# Substitutions in a minibinder against a RusA family endodeoxyribonuclease

The target is a RusA family crossover junction endodeoxyribonuclease from Lactobacillales, possibly one domain of the full protein.

Target sequence: MEIKIVIPGQPIQQERPRSRIVQAKGKAPFVSVYDSKRSKDNKAFIASCAVQVKPDVPLDCDLEVEVIFYRELLKSFSKKKTEQALAGQLRPNTKPDIDNYVKAVFDGINGIIWKDDARVVDLKTSKYYSDKPRTEVIVRTIESQQEKLF

Starting binder, 76 residues: MTAEERLRRELAAERARLRLLRALIRRNVRFSRKYAAPDGEVDFASPEADRAWDEMYRAYYAFQRGVDRVEREAAQ

The predicted pose of the binder on its target:
Amino acid sequence: MEIKIVIPGQPIQQERPRSRIVQAKGKAPFVSVYDSKRSKDNKAFIASCAVQVKPDVPLDCDLEVEVIFYRELLKSFSKKKTEQALAGQLRPNTKPDIDNYVKAVFDGINGIIWKDDARVVDLKTSKYYSDKPRTEVIVRTIESQQEKLF
Amino acid sequence: MTAEERLRRELAAERARLRLLRALIRRNVRFSRKYAAPDGEVDFASPEADRAWDEMYRAYYAFQRGVDRVEREAAQ
Repeated sequence: MEIKIVIPGQPIQQERPRSRIVQAKGKAPFVSVYDSKRSKDNKAFIASCAVQVKPDVPLDCDLEVEVIFYRELLKSFSKKKTEQALAGQLRPNTKPDIDNYVKAVFDGINGIIWKDDARVVDLKTSKYYSDKPRTEVIVRTIESQQEKLF
Repeated sequence: MTAEERLRRELAAERARLRLLRALIRRNVRFSRKYAAPDGEVDFASPEADRAWDEMYRAYYAFQRGVDRVEREAAQ
């Protein structure tokens, strides 16, 4: 079984959670930990994309996942650099780190496409430039040899 | 500015941001149903699908600018 998800727009990393000291009069202060509004919006948008292709029941089996990030071309690119980027020869190699992109995607699709991130046993991920900035997610079910042993 | 006035401004900004997000999601749902379903593939070689993607991309960028504006105004 294979599910593909397309997420339009420039890929957005998971931002670090924010915190603030909260103190009501007459009470001890505490630290409130919360997601940035940008991270919350991105999670909701990714979830809305995942819902369009979700299975009837979230997948609860071993999974192979591929995530491909297409970042927008830079305005500073020459014509030659643009051609190299579109051919996949010039790749994004600056921050944000690819693992932060993957975390944002997984947070958005967890519980929709699959039951638990722990079921992802193979992950491949790549960054490219494109004139169609987006994220593509490919999810494939695999038959687990562990199930045959029990 | 009073604490109550600050809270009202923050709530108004949150409501405005949510309206922008819902509009973006609605556009993407319509786009996905026509150009990405059922297999999640978009045929960028199709001129119609390519134009629809460009419209979706512009809507996504407009959403980001709109949120930035709402947040900036609420912080003043």

The site spans a target helix running through K37, D41, F45 and Q52, a stretch from K4 to I12, and nearby E72 and K132 to R134. The binder covers it with two helices and their connecting loop. Every structure and binding outcome here comes from computation, not experiment.

## E to Q at position 41, Q to V at 64, E to D at 71

With these three substitutions, the model finds the variant much less likely to bind than the start. Binder E41 had a salt bridge with target K4, while binder Q64 and E71 only grazed the target. Losing that charge pair may matter, but no reliable pose emerges to show why.

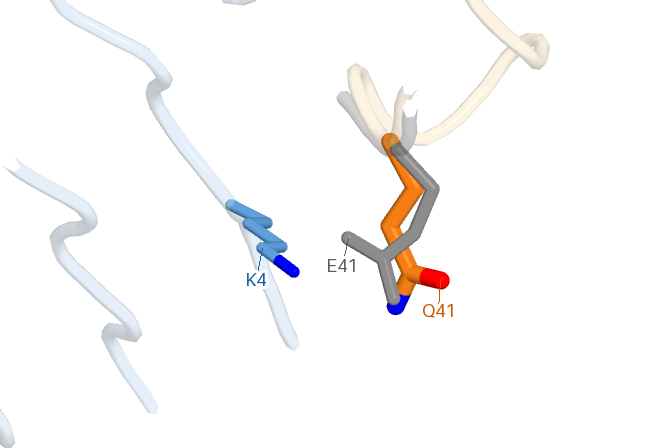
E to Q at position 41 near target K4, with the old side chain gray, the new one orange and target residues blue. Here and below, any dashes link polar atoms that lie close in one sampled model; some don't hold up in repeat predictions, and the text doesn't count them.

## E to F at position 14

F here makes binding much less likely, by the model. Binder E14, in the first helix, paired with target K37. An aromatic ring cannot form that salt bridge, a plausible cause, though the variant's placement is uncertain.

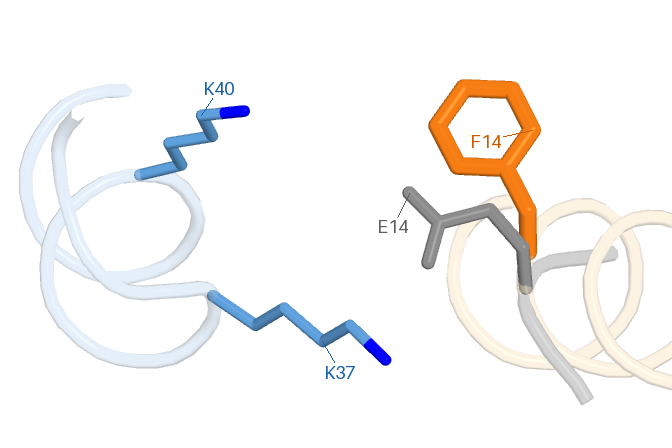
E to F at position 14, with target K37 and K40.

## R to E at position 17

Reversing this charge sharply lowers the predicted likelihood of binding. Binder R17 formed a salt bridge with target D41. The new E17 pairs with target K37 instead, but sits near the like charge of D41, which binder L21 also stops touching. Repulsion probably outweighs the new pairing.

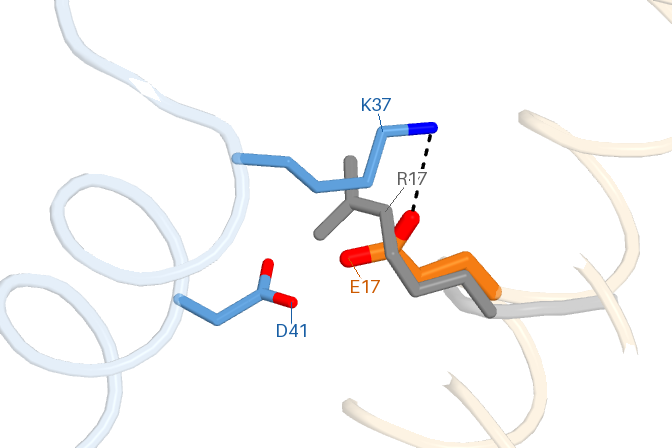
R to E at position 17, with target K37 and D41.

## N to R at position 28

The R variant is far less likely to bind, by the model. Binder N28 lay against target F45. A long, charged side chain may fit poorly beside that ring, but there is no dependable pose to check.

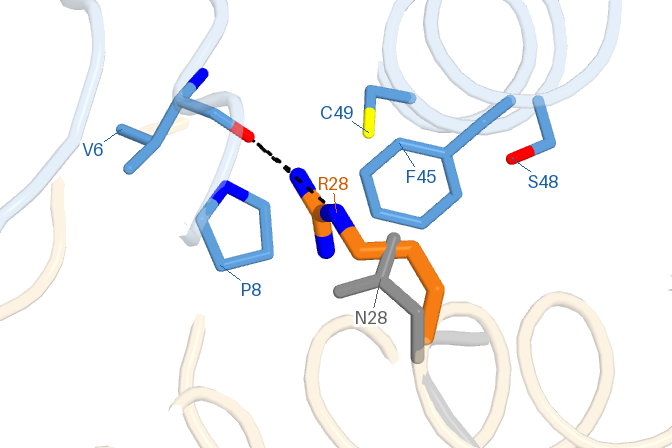
N to R at position 28, with target V6, P8, F45, S48 and C49.

## G to E at position 40

Predicted binding becomes much less likely with this loop substitution. Binder G40 only brushed target K4 and V6, and E40 finds no stable partner. Binder F31 and A36 gain contacts, but binder E41 loses target K4 and binder F44 loses target R134. Glycine may permit a loop shape that glutamate disfavors.

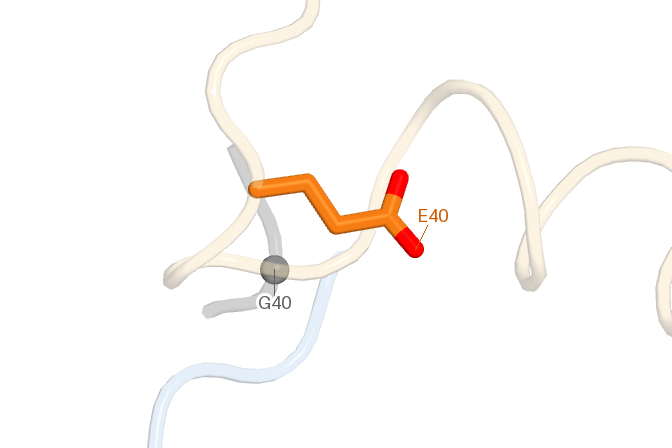
G to E at position 40, with the old binder overlaid on the new pose.

## D to Y at position 50

The model rates the Y variant much less likely to bind. Binder D50, in the second helix, had a salt bridge with target K132. Y50 rests against that lysine and hydrogen bonds to target D131, but binder D54 loses its own bridge to K132. The charge pairs appear worth more than their replacements.

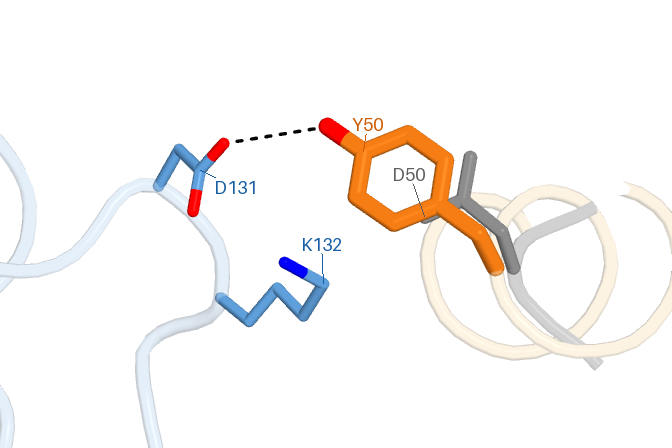
D to Y at position 50, with target D131 and K132.

## Y to V at position 57

With V, the variant is more likely to bind, by the model, and becomes the running best. Binder Y57 hydrogen bonded to target E72 and lay against P133, whereas V57 only skims target G9 and P133. Binder Y61 now reaches target Q10 and E72, and binder E71 meets target K37. The smaller side chain may let its neighbors settle closer.

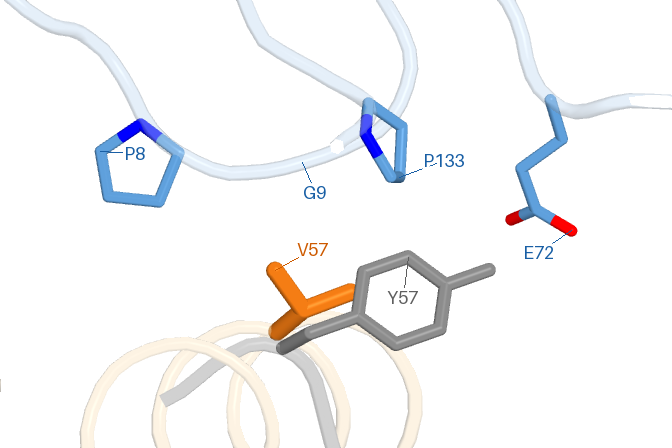
Y to V at position 57, with target P8, G9, E72 and P133.

## L to F at position 24

This variant is less likely to bind than the running best, by the model. Binder L24 sat against target F45, while F24 touches target A47, V51 and I112 in a different pose. The larger ring may not fit the original arrangement.

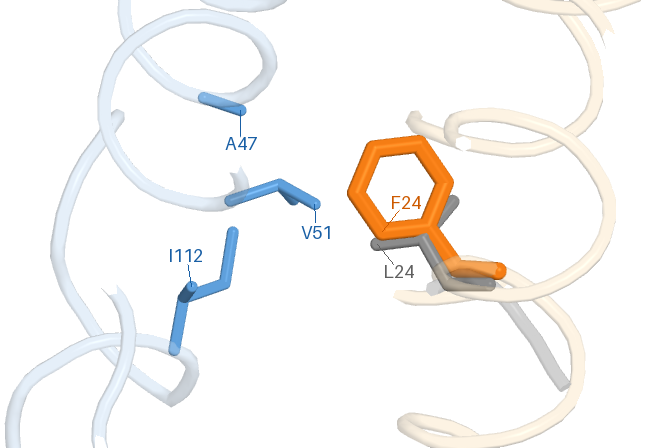
L to F at position 24, with target A47, V51 and I112 and the old binder overlaid on the new pose.

## N to I at position 28, S to Q at 32, V to M at 57

Together, these make predicted binding far less likely. Binder I28 adds target C49 to its contacts, Q32 trades a hydrogen bond with target Q52 for one with the V6 backbone, and M57 lies on target P8 and G9. However, binder D54, M56 and Y61 lose target K132, F45 and Q10, respectively. Added bulk may displace the second helix, though no single substitution can be blamed.

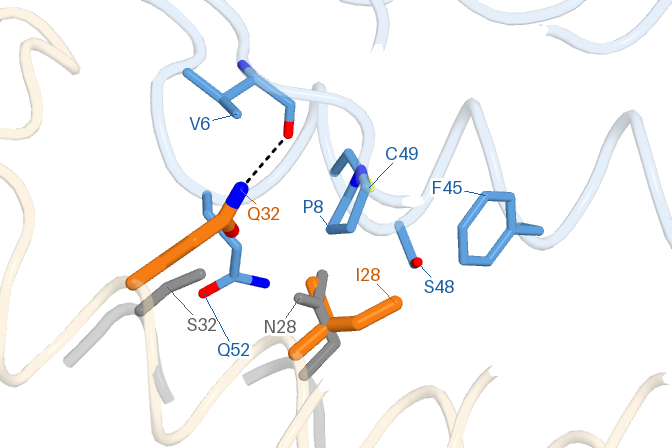
N to I at position 28 and S to Q at 32, with target V6, P8, F45, S48, C49 and Q52.

## A to R at position 36, Y to L at 60, Q to F at 64

The model judges this combination more likely to bind, and all three substitutions join V57 in the running best. Binder A36 had no lasting contact, but R36 hydrogen bonds to the target V6 backbone and rests on C49. Binder L60 keeps target F45 while giving up G9. Where binder Q64 grazed target I12 and R38, F64 packs against both and N42. Better filling of the site may explain the gain, but the credit cannot be divided.

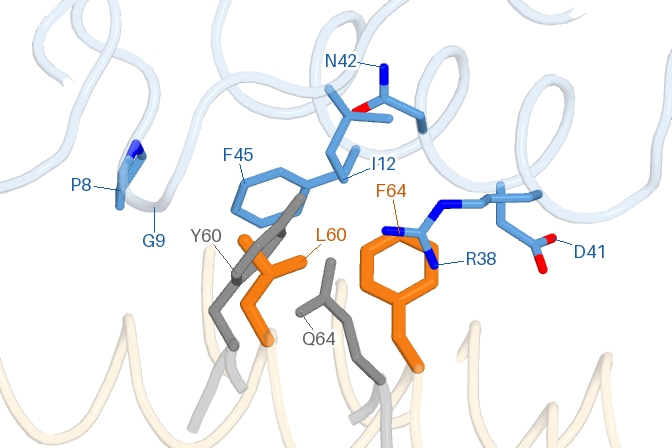
Y to L at position 60 and Q to F at 64, with target residues including I12, R38, N42 and F45.

## R to E at position 36, D to E at 39, Y to F at 61

Binding is much less likely with this set, by the model. Binder R36 and D39 had hydrogen bonds to the target backbone at V6 and K4, and binder Y61 to target E72 and the Q10 backbone. E36 reverses a charge and F61 lacks the hydroxyl. Either could hurt, but the pose is too uncertain to tell.

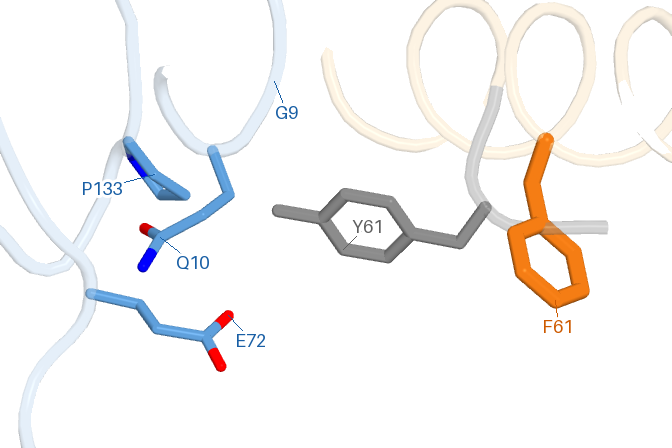
Y to F at position 61, with target G9, Q10, E72 and P133.

## S to Y at position 32, V to I at 57, L to I at 60

This variant's predicted chance of binding falls steeply. Binder Y32 reaches past target Q52 to hydrogen bond with the V6 backbone, which binder R36 releases. Binder I57 loses target G9, I60 adds target P8, and the bridge from binder D54 to target K132 disappears. Competition between Y32 and R36 is one possible cause.

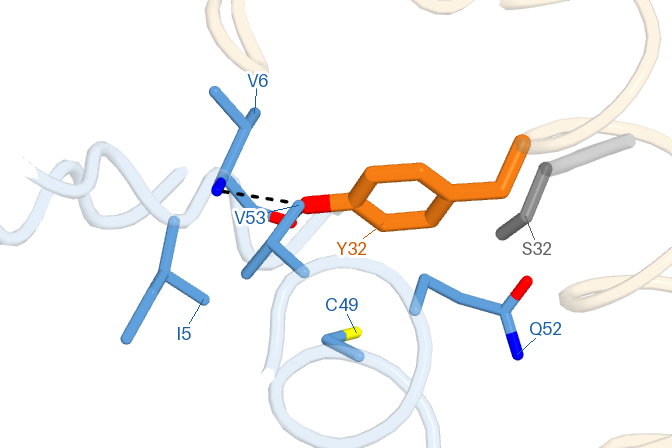
S to Y at position 32, with target I5, V6, C49, Q52 and V53.

## D to S at position 39

S leaves the variant about as likely to bind, by the model, so the running best keeps D39. Both binder residues hydrogen bond to target K4 backbone to backbone, which probably explains why the side chain matters little.

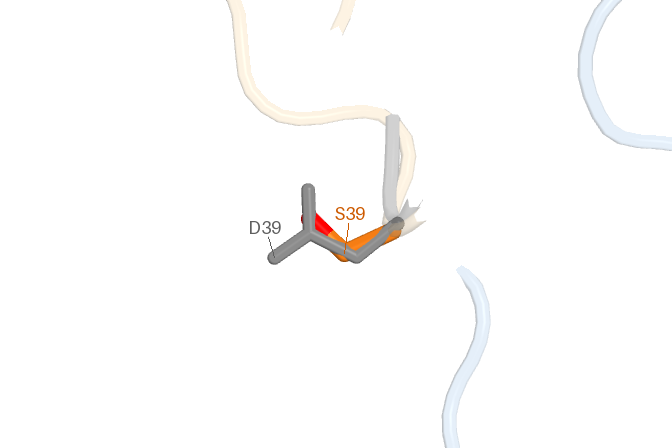
D to S at position 39 in the binder.

## R to Q at position 17, L to K at 24, S to L at 32

The model makes this trio far less likely to bind. The pose changes: binder Q17 and K24 find no steady partners, and L32 leaves target Q52 to brush F45. Losing both the salt bridge to target D41 and the leucine on F45 may unseat the first helix.

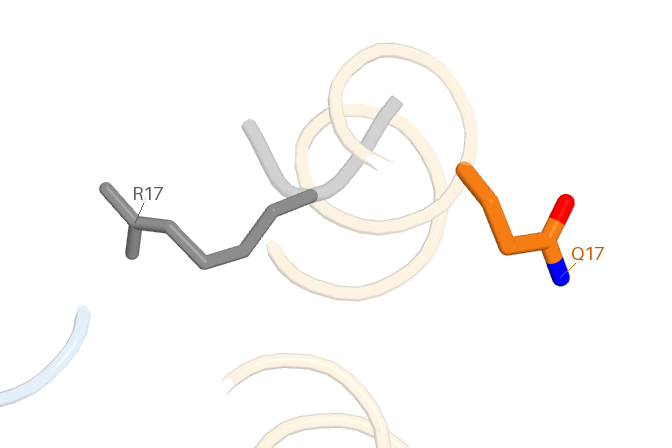
R to Q at position 17, with the old binder overlaid on the new pose.

## S to P at position 32, P to S at 38, Y to T at 61

These substitutions leave binding much less likely, by the model. Binder P32 hardly reaches target Q52, S38 loses a faint contact with target V53, and T61 keeps none of tyrosine's contacts with target G9, Q10 and E72. Threonine is probably too short, and proline may also distort the first helix.

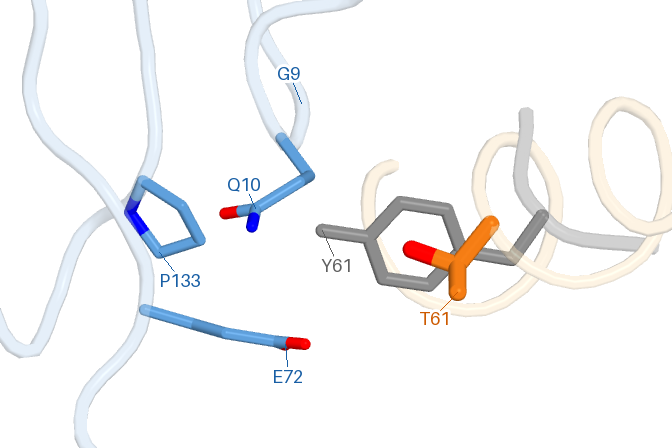
Y to T at position 61, with target G9, Q10, E72 and P133.

## W to R at position 53, D to N at 54, F to Q at 63

By the model, the resulting variant is far less likely to bind. Binder W53 lay among target V6, P8, K132 and R134, binder D54 paired with K132, and binder F63 touched target D41. Adding positive charge and removing an acid near basic residues looks unfavorable, though no trustworthy pose supports this reading.

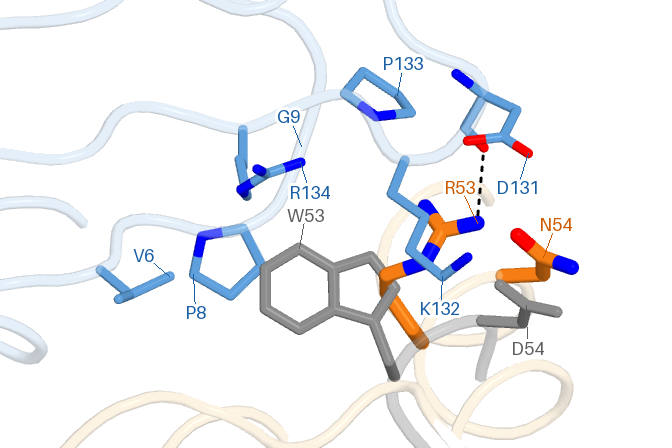
W to R at position 53 and D to N at 54, with target residues including V6, P8, K132 and R134.

## What this target wants from a binder

The best design carries Y to V at position 57, A to R at 36, Y to L at 60 and Q to F at 64. It has a confidently predicted interface and is much more likely to bind than the start, by the model.

Final binder: MTAEERLRRELAAERARLRLLRALIRRNVRFSRKYRAPDGEVDFASPEADRAWDEMVRALYAFFRGVDRVEREAAQ

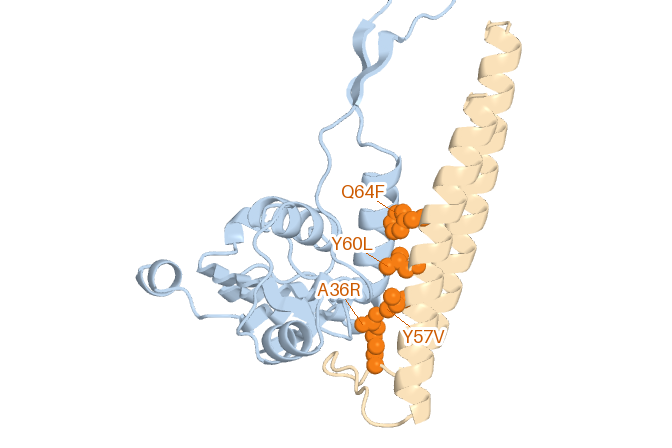
The final complex, with the target pale blue, the binder pale orange and changed side chains as orange spheres.

The predictions favor matched charges: binder E14 and E71 at target K37, binder R17 at target D41, binder E41 at target K4, and binder D50 and D54 at target K132. Between these, they favor nonpolar packing, with binder L24, M56 and L60 around target F45, and binder W53 and a compact V57 over target P8.

They also favor binder R36 reaching the target V6 backbone, Y61 hydrogen bonding to target Q10 and E72, and F64 against target I12, although these were only changed in groups. Binder position 39 tolerates serine.

The computed outcomes argue against breaking the salt bridges, enlarging binder L24 or N28, or replacing binder G40 with glutamate. Every variant replacing binder S32 also fares poorly, though always alongside other substitutions.